# A helical minibinder for an MSMEG_0570 family protein

The target is a nitrogen starvation response protein of the MSMEG_0570 family, from Alphaproteobacteria, or possibly one domain of it. Its binding site includes a helical face, an aromatic stretch running into a loop, and a patch near the N-terminus.

Target sequence: MPETRFTVRWPDGRTEQLYSPSTVVRDHLTAGQTYPLEDFTQRCRVALEQASTRVEAKYGYRCTSADDQLAQIERKVSTFKAPADVVCLSIS

The 91-residue starting binder meets this site mainly with its second and third helices: SKLRRYKRRLRKALRRLRKAAKSGKYKKFRKALKEFFQTEHRIIEEIPEPSKEELRLLFRLYKNNKKLIKASLDRNIEAAKVVIKKLFKIL

The two are predicted to dock like this:
Amino acid sequence: MPETRFTVRWPDGRTEQLYSPSTVVRDHLTAGQTYPLEDFTQRCRVALEQASTRVEAKYGYRCTSADDQLAQIERKVSTFKAPADVVCLSIS
Amino acid sequence: SKLRRYKRRLRKALRRLRKAAKSGKYKKFRKALKEFFQTEHRIIEEIPEPSKEELRLLFRLYKNNKKLIKASLDRNIEAAKVVIKKLFKIL
């Protein structure tokens, strides 16, 4: 299953390239779209949990790369005060 | 063998992670850590029917990878270095 990268602009204006071990993130985010932080976080959680669950079903262990990315997103989001928005700039 | 080739690819990524950790720079450490996890995932996708030996390796990696995730969240590069040493013994 192809890896996917998605680039975002955080509420402070800084950009970051994020990672998904699968294409599932394309079902939840749209390039060019602005999301409230809570909505963005939930979309990422659904997508990355789904990727990790697929690996777990096959091997009995969660996907480390998906779990790491979700943990980093949740921590980053916690540094901003609501309300705030994040922009999905691209998905590649 | 396939297993030897998989370990060699992981050791290469692990050497880069060790170098980044020794720099003491969190941003370099994060980049190398992501590349290590991504390398492991690519290998997993190449093993449609893993052997018992391959599953045992993946489980040992998984247990240590959880510790690396925690060390990264805590920005504790020194804790990560301890885990990296253990990973070299596995690989």
């Amino acid at each position: 299953m192809p890896e996917t990268r998605f680039t975002v602009r955080w509420p402070d204006g800084r950009t970051e390239q994020l990672y998904s071990p699968s294409t599932v993130v394309r079902d939840h985010l749209t390039a060019g779209q602005t999301y409230p932080l809570e909505d963005f976080t939930q979309r990422c959680r659904v997508a990355l949990e789904q990727a990790s669950t697929r690996v777990e079903a096959k091997y009995g262990y969660r996907c480390t790369s998906a779990d790491d990315q979700l943990a980093q997103i949740e921590r980053k989001v916690s540094t901003f005060k609501a309300p705030a928005d994040v922009v999905c700039l691209s998905i590649s | 063998s396939k297993l030897r080739r998989y370990k060699r690819r992981l050791r290469k990524a692990l050497r880069r992670l060790r170098k980044a950790a020794k720099s003491g720079k969190y941003k370099k450490f994060r980049k190398a850590l992501k590349e290590f996890f991504q390398t492991e995932h690519r290998i997993i996708e190449e093993i449609p029917e893993p052997s018992k030996e391959e599953l045992r390796l993946l489980f040992r990696l998984y247990k240590n990878n959880k510790k690396l995730i925690k060390a990264s969240l805590d920005r504790n590069i020194e804790a990560a270095k301890v885990v990296i040493k253990k990973l070299f013994k596995i690989l």

Every structure and binding effect here is a computed estimate, presumably sensible but never measured. Each mutant is built on, and compared with, the best design so far, called the template. Swaps always name binder residues.

## The aromatic stretch

What happens with P48R and F59M together? Loop residue P48 only grazes target K58, and helix 3's F59 grazes target Y61. Computed binding stays about level, so neither swap is kept. R48 remains peripheral, and M59 settles against Y61 without evident benefit.

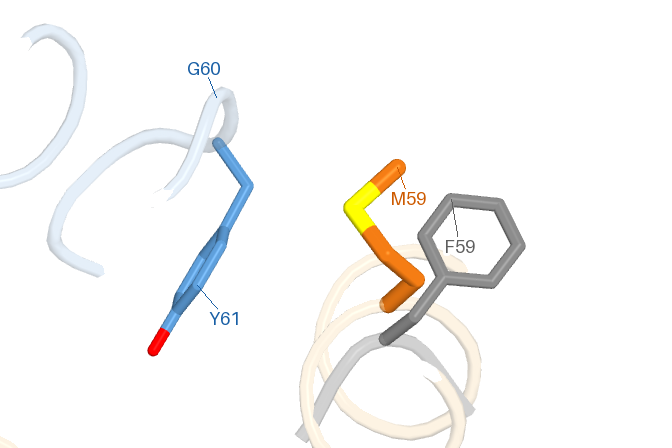
F59M near target G60 and Y61, with the old side chain gray, the new one orange and target residues blue. Each close-up shows one of several predicted models, with close polar atoms joined by dashes; the text follows the consensus of the predictions, so the two can differ.

How about Y62F with S72G? In helix 3, Y62 rests on target Y61 and R62, while S72 brushes target Q72. The prediction hardly moves, and the template stands. F62 keeps both contacts, suggesting the hydroxyl is dispensable, and binder D74 gains a salt bridge to target R75.

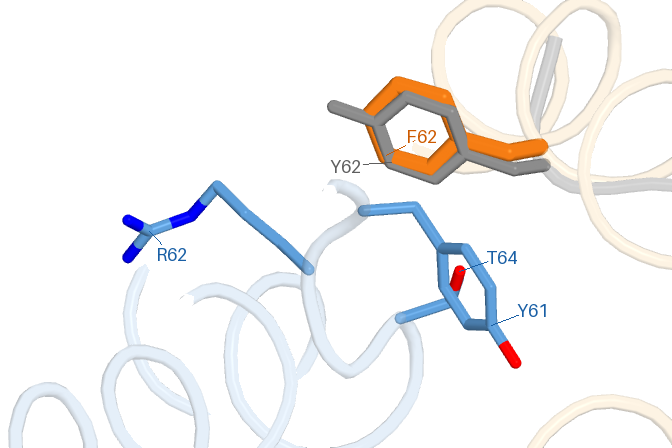
Y62F with target Y61, R62 and T64.

## The helical face and the N-terminal patch

What does R30N do? Helix 2's R30 forms a salt bridge with target D68 and lies against Q72. The modelled interaction gets weaker. Short, neutral asparagine only skims Q72, and the missing charge pair is the likely cost.

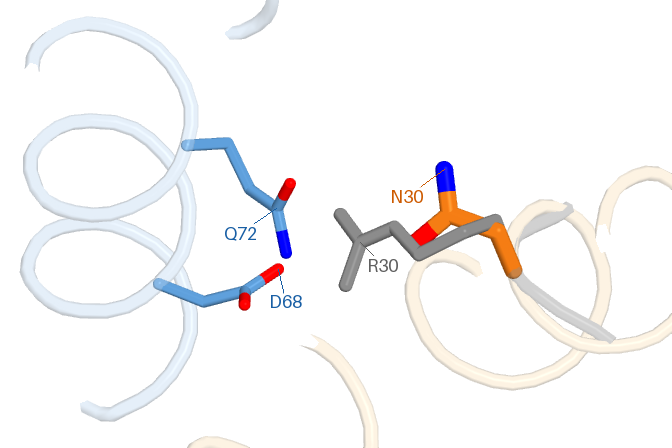
R30N with target D68 and Q72.

Does E40A matter, when helix 2's E40 makes only glancing contact with target T64? Computed binding goes down. Alanine has no stable contact, and two hydrogen bonds vanish: binder H41 to the target's P21 backbone, and binder N65 to T64. The glutamate may help position its neighbours.

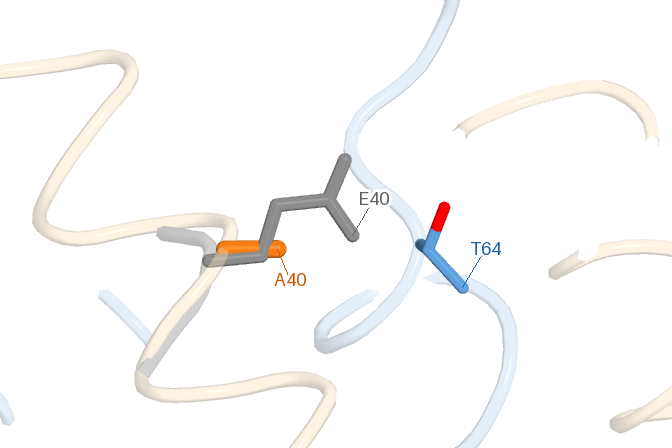
E40A beside target T64.

And L73M? At the end of helix 3, L73 leans on target A71 and R75, and its backbone hydrogen-bonds to R75. The result is a predicted tie, leaving the template unchanged. Methionine, also sizeable and nonpolar, preserves these contacts, although binder N65's hydrogen bond to target T64 drops out.

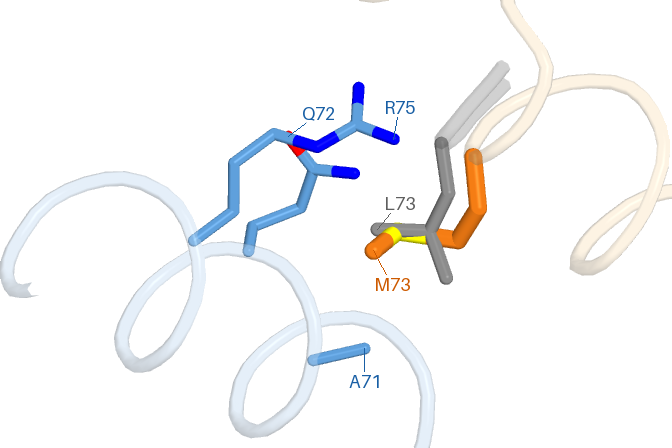
L73M with target A71, Q72 and R75.

What follows from R42A? Helix 2's R42 lies along target E3 and forms a salt bridge with it, but also sits near the like-charged target R5. The mutant comes out behind in the prediction. Alanine reaches neither residue, and binder H41 loses its hydrogen bond to P21. Attraction to E3 apparently outweighs repulsion from R5.

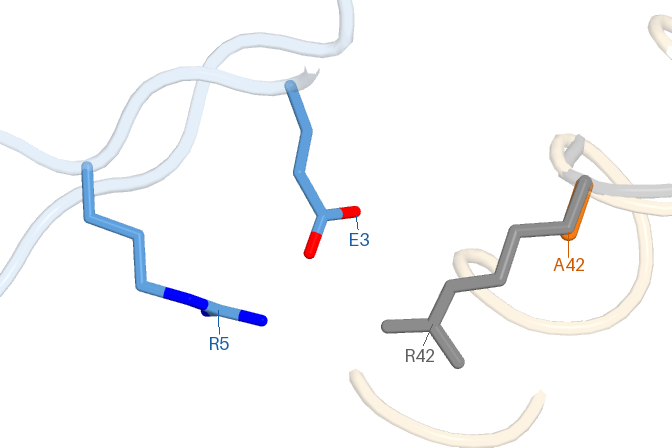
R42A with target E3 and R5.

## Around target Y59, Y19 and T64

Where do P48E and L58F lead? P48 skims target K58, and helix 3's L58 skims target Y59. Computed binding goes up, and this mutant becomes the template. E48 still only grazes K58, and F58 has no consistent contact. Binder R75 no longer sits near target R75, but that repulsion also eased in the Y62F/S72G mutant without benefit. The contacts explain little, and neither swap can take sole credit.

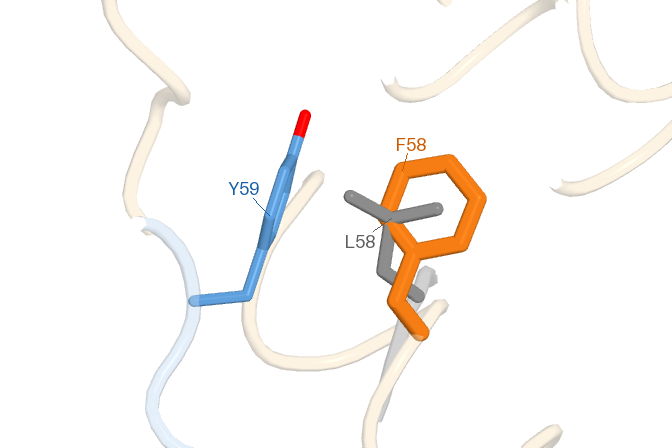
L58F beside target Y59.

What of Q38M with I69T? Helix 2's Q38 hydrogen-bonds to target R5 and touches Y19, while helix 3's I69 rests on target D67 and D68. The pair brings a predicted loss. M38 spreads over E3, Y19 and P21 but gives up the R5 bond, and T69 hydrogen-bonds to D68 but leaves D67. Binder K34 and E35 gain contacts, while N65 loses its bond to T64. Either swap could be responsible.

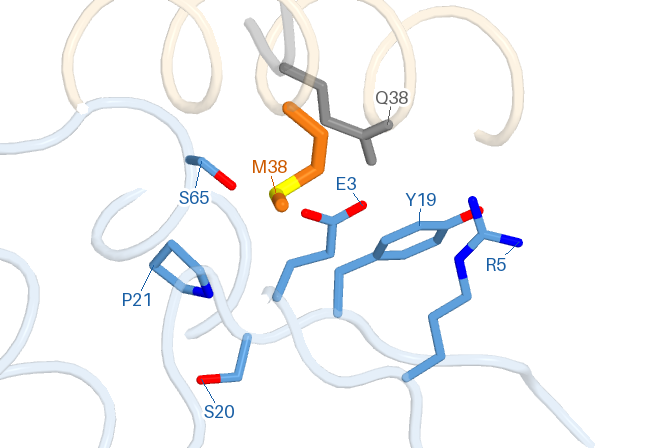
Q38M with target E3, R5, Y19, S20, P21 and S65.

How does N65D compare? Helix 3's N65 sits against target T64 and hydrogen-bonds to it. The modelled interaction is essentially unchanged, and the template keeps asparagine. Aspartate has nearly the same shape and holds both contacts, so reach and hydrogen bonding probably count for more than charge.

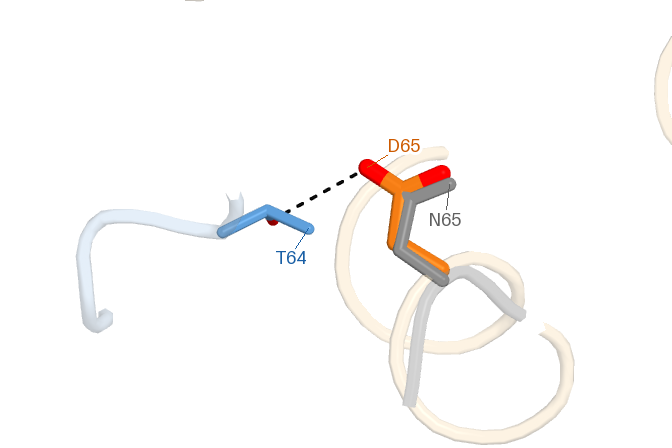
N65D beside target T64.

What about Y62G, which removes the binder ring lying on target Y61 and R62? The mutant comes out ahead in the prediction and is the new template. Glycine makes no lasting target contact, so contacts do not account for the gain. Since phenylalanine changed little here, perhaps either ring crowds the target's loop.

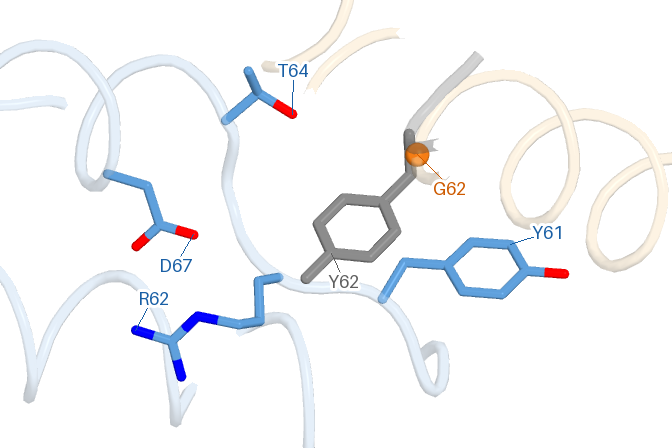
Y62G with target Y61, R62, T64 and D67.

## Along the target helix

What does L73D bring, replacing the leucine on target A71 and R75 with an acid? Computed binding falls steeply. D73 forms a salt bridge with R75 but loses the packing and the backbone hydrogen bond, and binder I69 comes off target D67 and D68. A charge pair seems a poor substitute for nonpolar contact here.

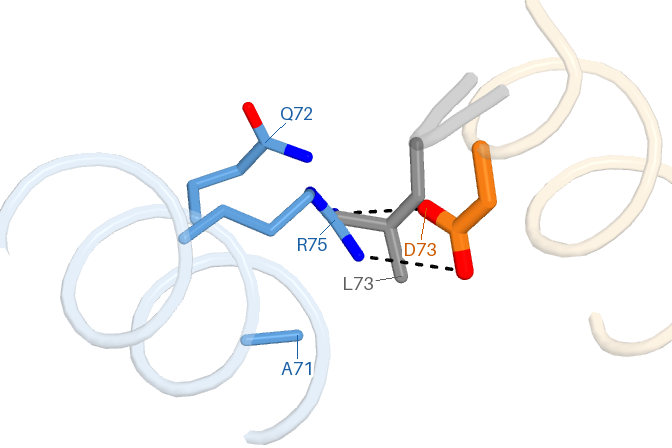
L73D with target A71, Q72 and R75.

How does F37M fare? Helix 2's F37 covers target T64, S65 and D68. The predicted loss is large. Methionine touches the same residues, so the identity of the contacts cannot explain it. A broad, rigid ring probably fits this surface better than a flexible chain.

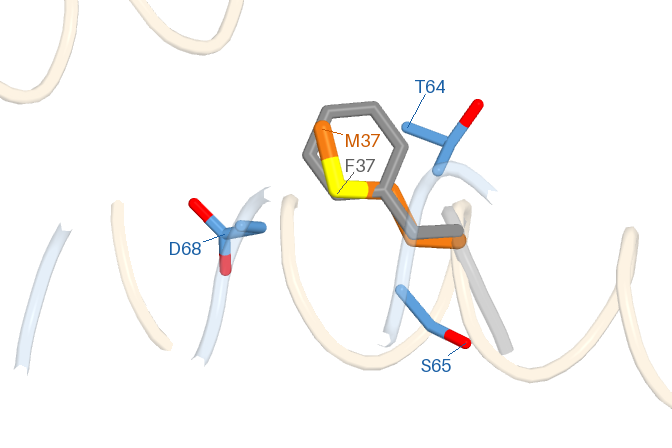
F37M with target T64, S65 and D68.

And L73S, a small neutral residue where leucine meets target A71 and R75? The modelled interaction gets much weaker. Serine keeps the backbone hydrogen bond but none of the packing, and the binder's and target's R75 draw close again. Taken with methionine and aspartate, this points to a need for nonpolar bulk.

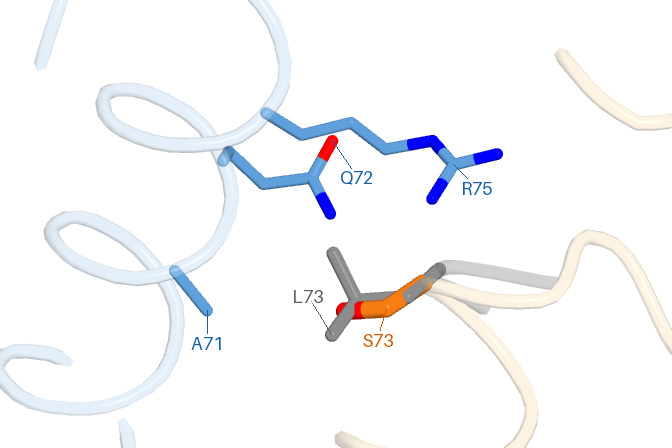
L73S with target A71, Q72 and R75.

## From T64 to the neighbouring loops

What comes of E40N with N65T? Both original residues meet target T64, E40 lightly and N65 through packing and a hydrogen bond. This mutant lands far behind in the prediction. N40 loses touch, and T65 packs without the bond. Weakening both approaches to T64 is a plausible cause, though their shares cannot be separated.

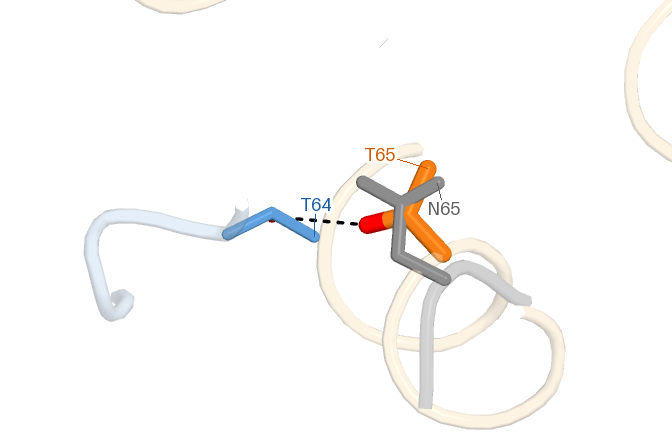
N65T beside target T64.

What about R42E with N65S, altering the salt bridge to target E3 and the hydrogen bond to target T64? Computed binding drops. E42 now sets a negative charge beside E3, and S65 touches T64 without bonding. The charge reversal fits the R42A result, but either swap may contribute.

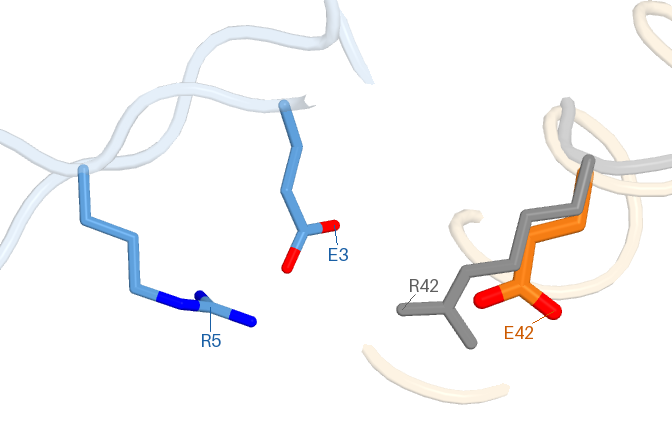
R42E with target E3 and R5.

What do I44Q and E49K do together? Helix 2's I44 rests on target V55 and Y59, with a backbone hydrogen bond to Y59, while loop residue E49 has no regular partner. They give a predicted gain, and both are kept. Q44 shifts to Y61, and K49 grazes Y59. Binder E40 now hydrogen-bonds to T64, H41 reaches E3 and L55 meets Y61, while I47 loses its backbone bond to Y59 and I69 leaves T64. The interface seems to reseat, with neither swap isolated as the cause.

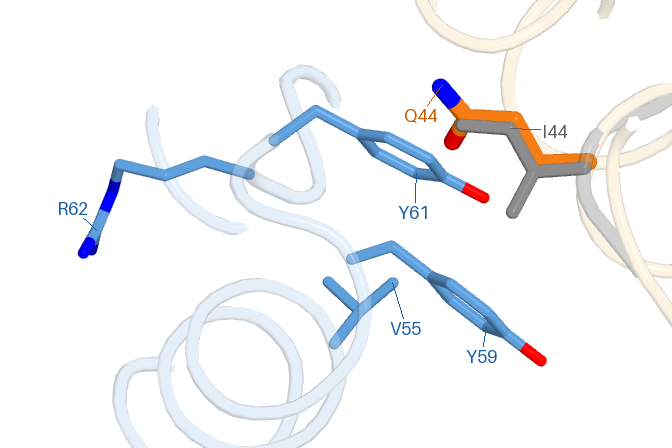
I44Q with target V55, Y59, Y61 and R62.

## What this target wants

The best design carries I44Q, P48E, E49K, L58F and Y62G: SKLRRYKRRLRKALRRLRKAAKSGKYKKFRKALKEFFQTEHRIQEEIEKPSKEELRLFFRLGKNNKKLIKASLDRNIEAAKVVIKKLFKIL

It comes out far ahead of the start in the prediction, with a confidently modelled interface.

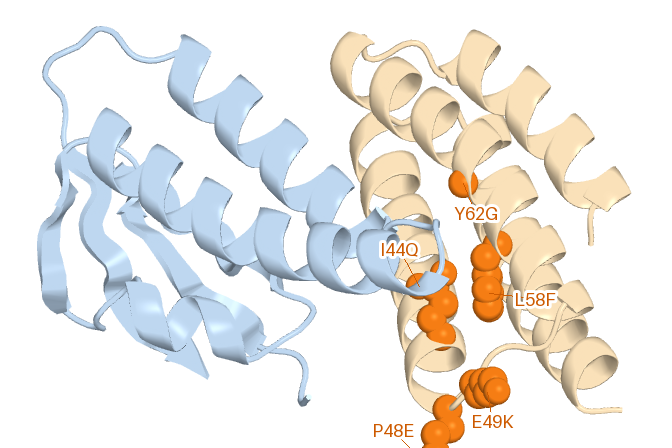
The final complex, target pale blue and binder pale orange, with side chains that differ from the start as orange spheres.

On the target's helical face, the predictions favor phenylalanine at binder position 37, leucine or methionine at 73, and arginine at 30 to pair with target D68. Around target T64 they favor glutamate at 40 and, less certainly, asparagine or aspartate at 65. At the N-terminal patch they favor arginine at 42 opposite target E3, alongside binder H41, which bonds to the P21 backbone but was never varied.

Near target Y59 and Y61, glycine is preferred to an aromatic ring at binder position 62. Binder Q44, L55 and F58 end up against Y61, and E48's backbone bonds to Y59, though the swaps at 44, 48, 49 and 58 are supported only in pairs.

The predictions argue against a small polar or acidic residue at 73, methionine at 37, trimming the charged side chains at 30, 40 or 42, and combining Q38M with I69T.